User: The target is a bacterial peptidase S24/S26A/S26B/S26C domain-containing protein.

Target sequence: MAEGFKARNLSVLAYANGFTLWHYITPDVAADVDTADYFLEARDMLRVGDFIIANTNRDATMSGGLFVVASSGANGVDVRDMTAIGTSNTD

Starting minibinder: SFREFKRELRRILDNSEDISAEELLERIINLADKYVGKVNPEDRKIILQYKEVAKRLLDLFYDLFGSFSEDMKKVTKIIFRAMLANN

Predicted structure:
Amino acid sequence: MAEGFKARNLSVLAYANGFTLWHYITPDVAADVDTADYFLEARDMLRVGDFIIANTNRDATMSGGLFVVASSGANGVDVRDMTAIGTSNTD
Amino acid sequence: SFREFKRELRRILDNSEDISAEELLERIINLADKYVGKVNPEDRKIILQYKEVAKRLLDLFYDLFGSFSEDMKKVTKIIFRAMLANN
């Protein structure tokens, strides 16, 4: 079972002119993080065009990825997976 | 000038196929240091943002991944190309 979003695991890595670069770390797998509304509780902080560098599967063979915030607002939060970091699959 | 900084950064990003992600980030930091004293104060703040992003990525990749992979170079290029598009 996925743990789900934890606000204490989301932090600002850097402010860039025009977007914020975030870091997120979780025992959840990348597929869970890529699920619609996974970041719903952060919708007041996440803006369209922000990047999230995620460390996923932390308690096992940790993986990474880059996500972009594709939408954030009254209708929820959606991210898109742009690229993996480290490994390209889960086997 | 700030225009020269951007031109040199674009060149570094476009010619990075033969260097590691670590070397790419170090070159960006060094470029920022070269130009920070050669621009007006407003542009200096922007160059310092480029430097800060590069430093944070370097630390993140080292501390959490223990290495610098080709995927990390791709991420670095995506982020800095986005920064260039905004500035």

Advisor: None of these binders has been made or tested; all structures and binding effects are predictions.

User: What does F65L do to the binder?

Advisor: Predicted affinity is about the same, so F65 stays. From helix 3, F65 lies against the target's N55, G64 and I85, while leucine keeps only I85. The binder may compensate elsewhere: its F68 now meets target I85, and its D71 hydrogen-bonds to target S88.

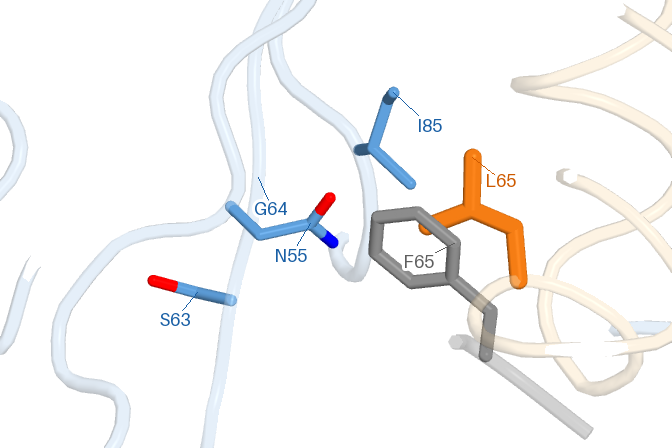
F65L, with the old side chain gray, the new one orange, and target N55, S63, G64 and I85 blue. These views use one predicted model apiece and draw its polar contacts as dashes; the discussion ignores those that don't recur across predictions.

User: What about L60Y with A82M?

Advisor: Predicted affinity falls sharply. Binder L60 rests on target H23 and I53, and A82, in helix 4, on target F19 and F51. The variant cannot be placed reliably. Either larger side chain could crowd the interface, but their effects cannot be separated.

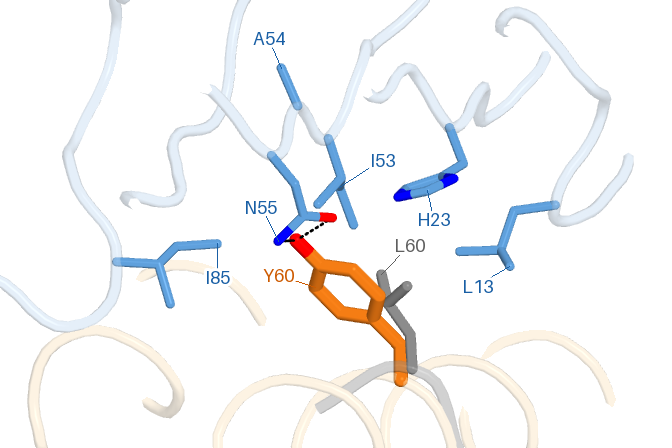
L60Y near target L13, H23, I53 and N55.

User: And A82I with N87M?

Advisor: This variant is predicted to bind far worse, with no dependable pose. Branched isoleucine may not fit where alanine meets target F19 and F51. Alternatively, methionine may suit the target's polar N17 less well than the binder's terminal N87 does.

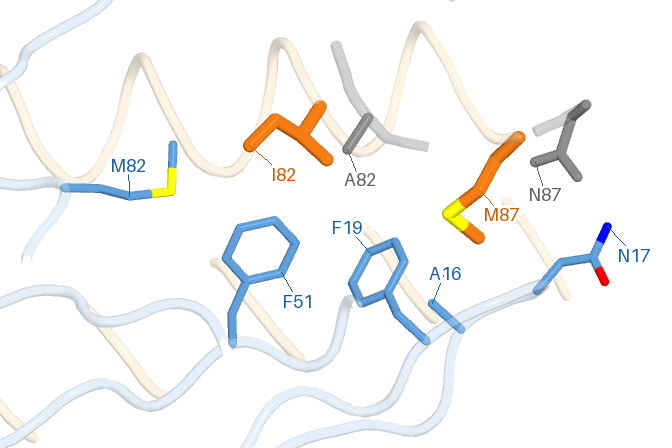
A82I and N87M beside target N17, F19 and F51.

User: How does L64I with F65Y fare?

Advisor: The modelled interaction is essentially unchanged, and neither replacement is kept. Binder L64 leans on target N55, whereas isoleucine only grazes N55 and M62. Tyrosine still contacts target N55 and I85 and adds a hydrogen bond to N55, while binder N86 loses its bond to the target's N17 backbone. Gains and losses may cancel.

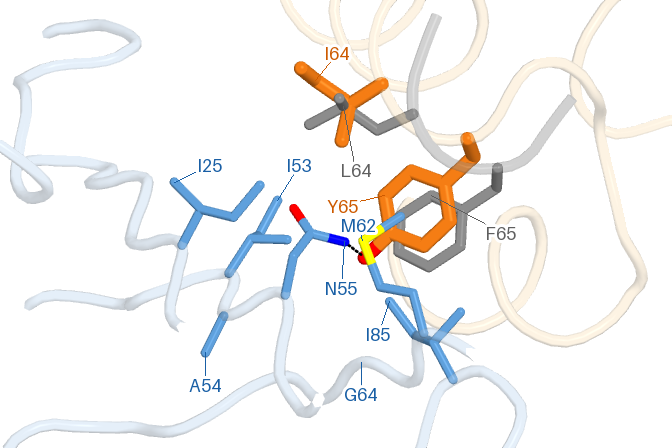
L64I and F65Y with target N55, M62, G64 and I85.

User: What happens with N86S?

Advisor: Predicted affinity is much lower, and the binder's placement becomes uncertain. Serine may be too short to reach from helix 4 to the target's N17 backbone. However, the previous variant loses that hydrogen bond at no overall cost, so the bond is an incomplete explanation.

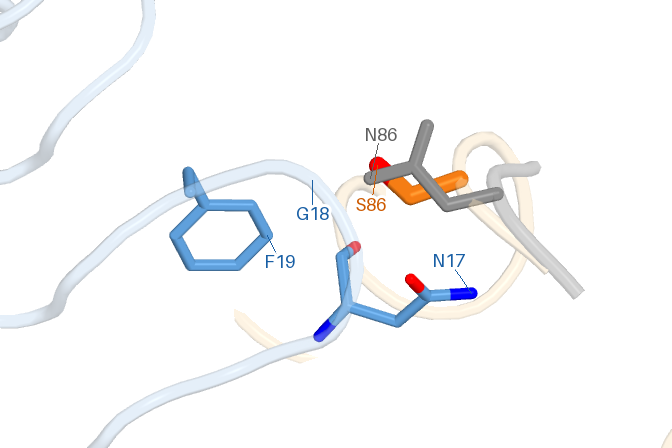
N86S next to target N17, G18 and F19.

User: And L60T?

Advisor: The modelled interaction gets weaker, with no clear pose. Threonine is shorter and more polar than leucine, so it probably covers the target's strand residues H23 and I53 less well.

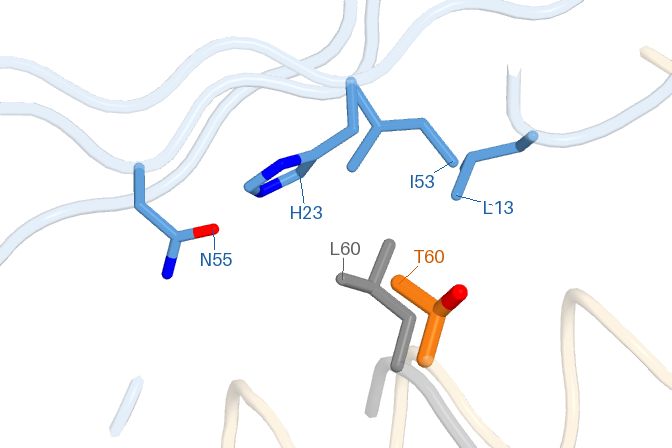
L60T facing target L13, H23, I53 and N55.

User: What does Q49W do?

Advisor: Predicted affinity falls steeply. In helix 3, Q49 only brushes target Y15, A16 and N17. The variant has no trustworthy placement, but this edge may accommodate a flexible, polar side chain more easily than a bulky ring.

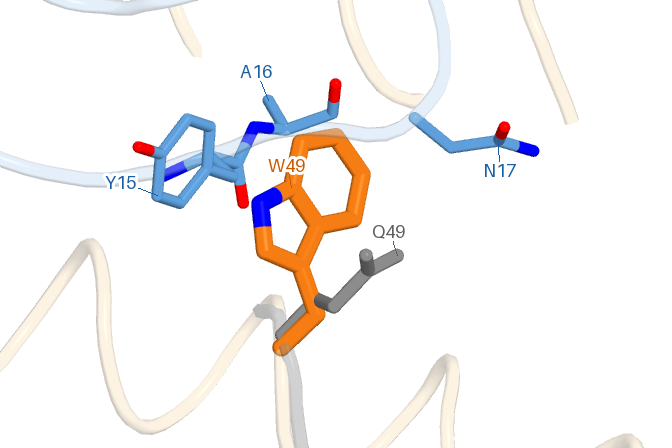
Q49W laid onto the earlier design's pose, by target Y15, A16 and N17.

User: How about R56V with L57M?

Advisor: Predicted affinity holds level, so the starting design stays. In helix 3, R56 lies against target L13, while valine merely skims L13 and A14. Binder L57 lightly touches target L21 and I53, and methionine only I53. Binder L60 also loses target H23, but new contacts from binder F68 to target I85 and binder I78 to target T83 may offset this.

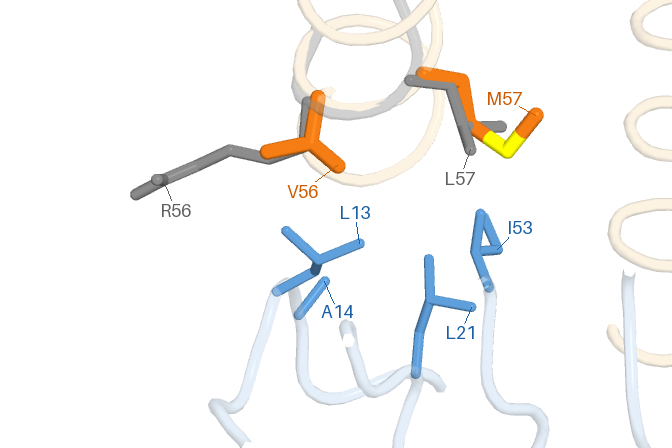
R56V and L57M with target L13, A14, L21 and I53.

User: And V53L with S69Y?

Advisor: The pair is predicted to bind worse and has no reliable pose. V53, in helix 3, just reaches target A14 and L21, while binder loop residue S69 makes no lasting target contact. Leucine might crowd the interface, or tyrosine disturb the loop; the contacts do not settle it.

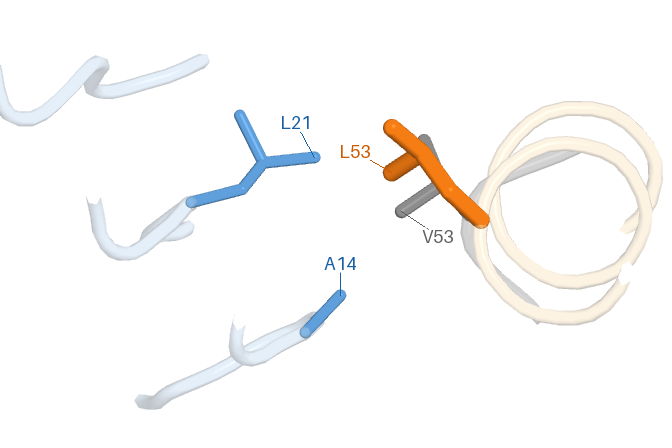
V53L near target A14 and L21.

User: What about L64K?

Advisor: Predicted affinity rises, making this the best design so far. Where leucine rests on target N55, lysine lies against target H23 and hydrogen-bonds to N55 through its own backbone. Binder Q49 also settles against target N17. Lysine's long, flexible chain and charged tip may suit this fairly polar patch better.

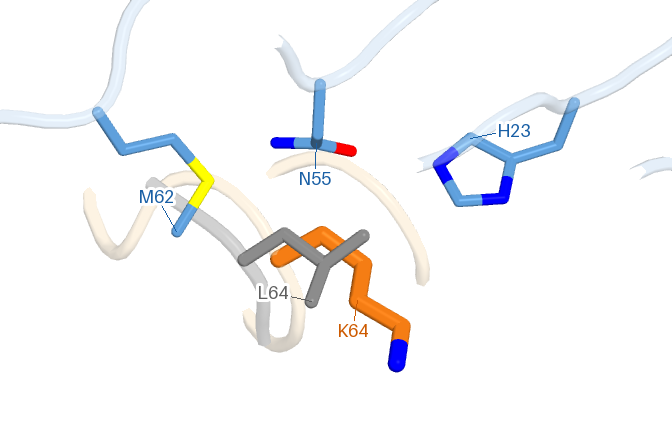
L64K beside target H23, N55 and M62.

User: With K64 carried forward, what does E17G do?

Advisor: Predicted affinity is much the same, and the replacement is dropped. Neither residue makes steady target contact from this binder loop, which probably explains the indifference.

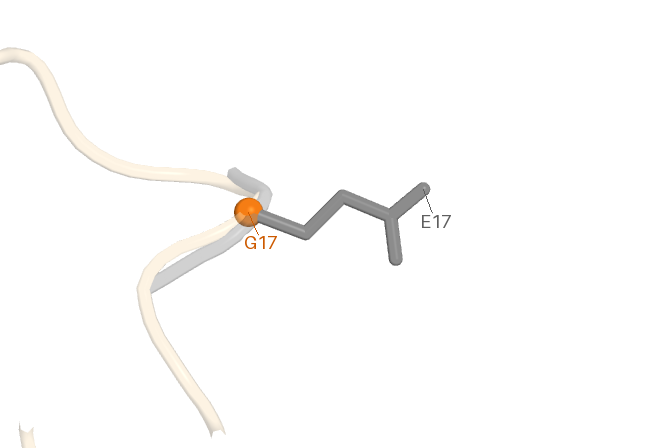
E17G, with no target residue close enough to draw.

User: And R56N with F65Q?

Advisor: The modelled interaction gets far weaker, leaving no convincing pose. In the best design so far, R56 contacts target L13, and F65 spans target I53, N55, G64 and I85. Polar glutamine plausibly suits that largely hydrophobic patch poorly, though R56N may contribute too.

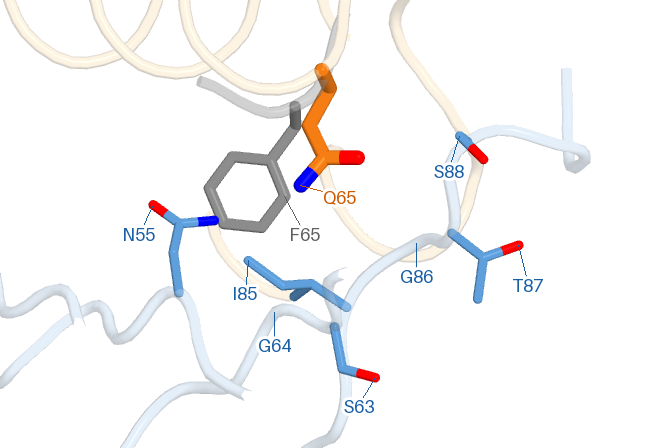
F65Q near target N55, G64, I85 and G86.

User: How does D71E with A82F fare?

Advisor: Predicted affinity is lower. Both helix 4 positions keep their target partners: I85 for glutamate, F19 and F51 for phenylalanine. Target A16, however, loses binder M83 and meets binder Q49 instead. The larger ring may shift the helix, but neither replacement is tried alone.

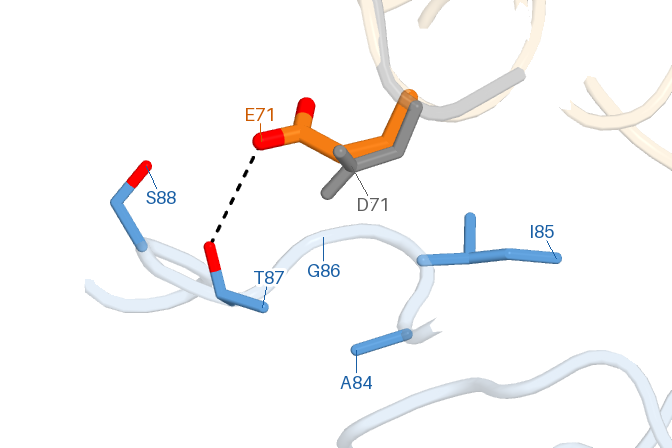
D71E alongside target A84, I85, G86 and S88.

User: What happens with F65V?

Advisor: It is predicted to bind worse. Valine holds none of phenylalanine's target contacts. Binder K64 also loses target H23 and its bond to N55, and binder K74 loses target T83. Since leucine and tyrosine are tolerated in earlier variants, valine probably lacks the necessary reach.

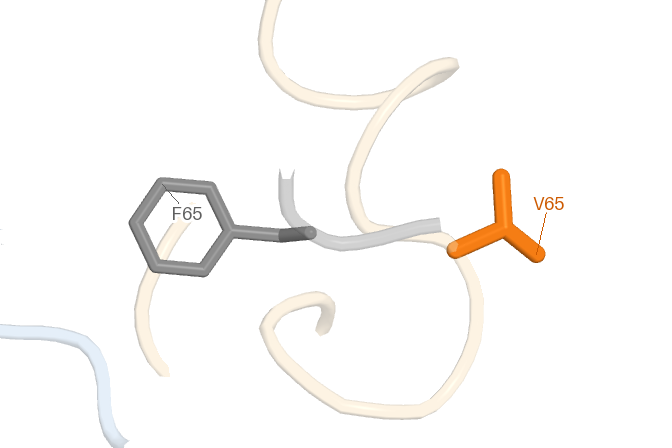
F65V, with the old binder laid onto the new pose and no target residue close enough to draw.

User: And L9V?

Advisor: Predicted affinity hardly moves, so L9 stays. Neither side chain engages the target from helix 1. Binder V75 gains target I53 while binder F65 loses target G64, indirect shifts that may balance.

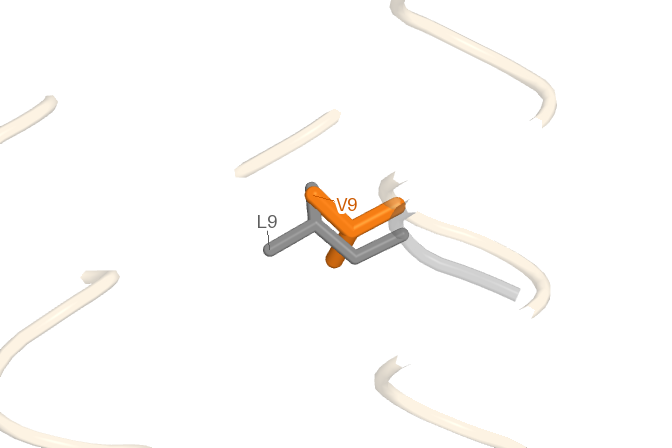
L9V, with no target residue near enough to show.

User: What about S67G with M72T?

Advisor: Predicted affinity is higher, and both replacements join the best design so far. Binder loop position 67 has no stable target contact before or after. In helix 4, M72 presses on target I85, which threonine only grazes, so the contacts do not explain the gain. Glycine might ease the turn between helices, but neither replacement can be credited alone.

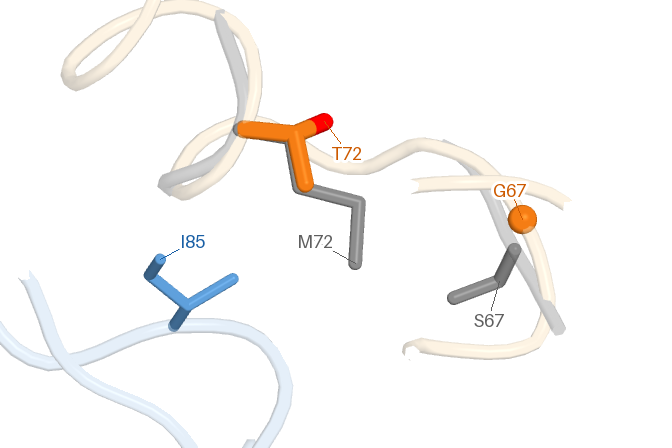
S67G and M72T with target I85.

User: Which design is best overall?

Advisor: The one carrying L64K, S67G and M72T, which is predicted to bind far better than the start and has a confidently modelled interface.

Its sequence: SFREFKRELRRILDNSEDISAEELLERIINLADKYVGKVNPEDRKIILQYKEVAKRLLDLFYDKFGGFSEDTKKVTKIIFRAMLANN

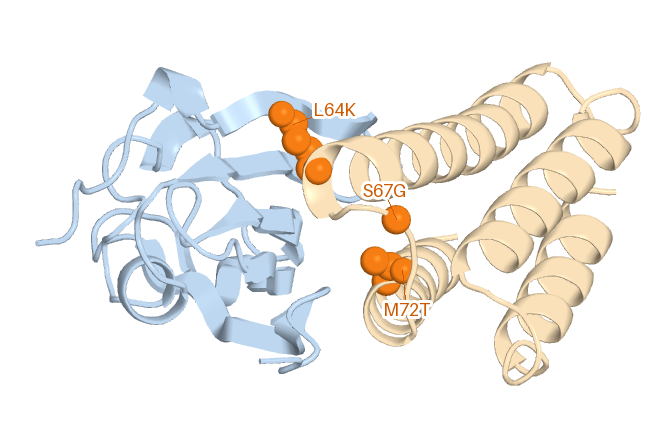
The whole complex, with the target pale blue, the binder pale orange, and L64K, S67G and M72T as orange spheres.

User: What does this target want from a binder?

Advisor: The predictions favor a hydrophobic face on helices 3 and 4. On helix 3, L57 meets target L21, L60 meets target H23 and I53, and F65 bridges target I53 and I85. On helix 4, V75, I78 and I79 together cover target L21, F51, L66, M82 and I85, while binder A82 and M83 share target F19.

Around that face, they favor polar side chains: lysine at binder position 64 by target H23 and N55, Q49 by target N17, and R56 and D71 bonding to the target's backbone at L13 and G86 respectively.

Within the binder, they favor keeping leucine at 60, asparagine at 86, and a large, mostly nonpolar side chain at 65. They disfavor shortening these with L60T, N86S or F65V, and adding tryptophan at 49. Alanine looks safest at 82, although every larger residue tried there comes with a second replacement.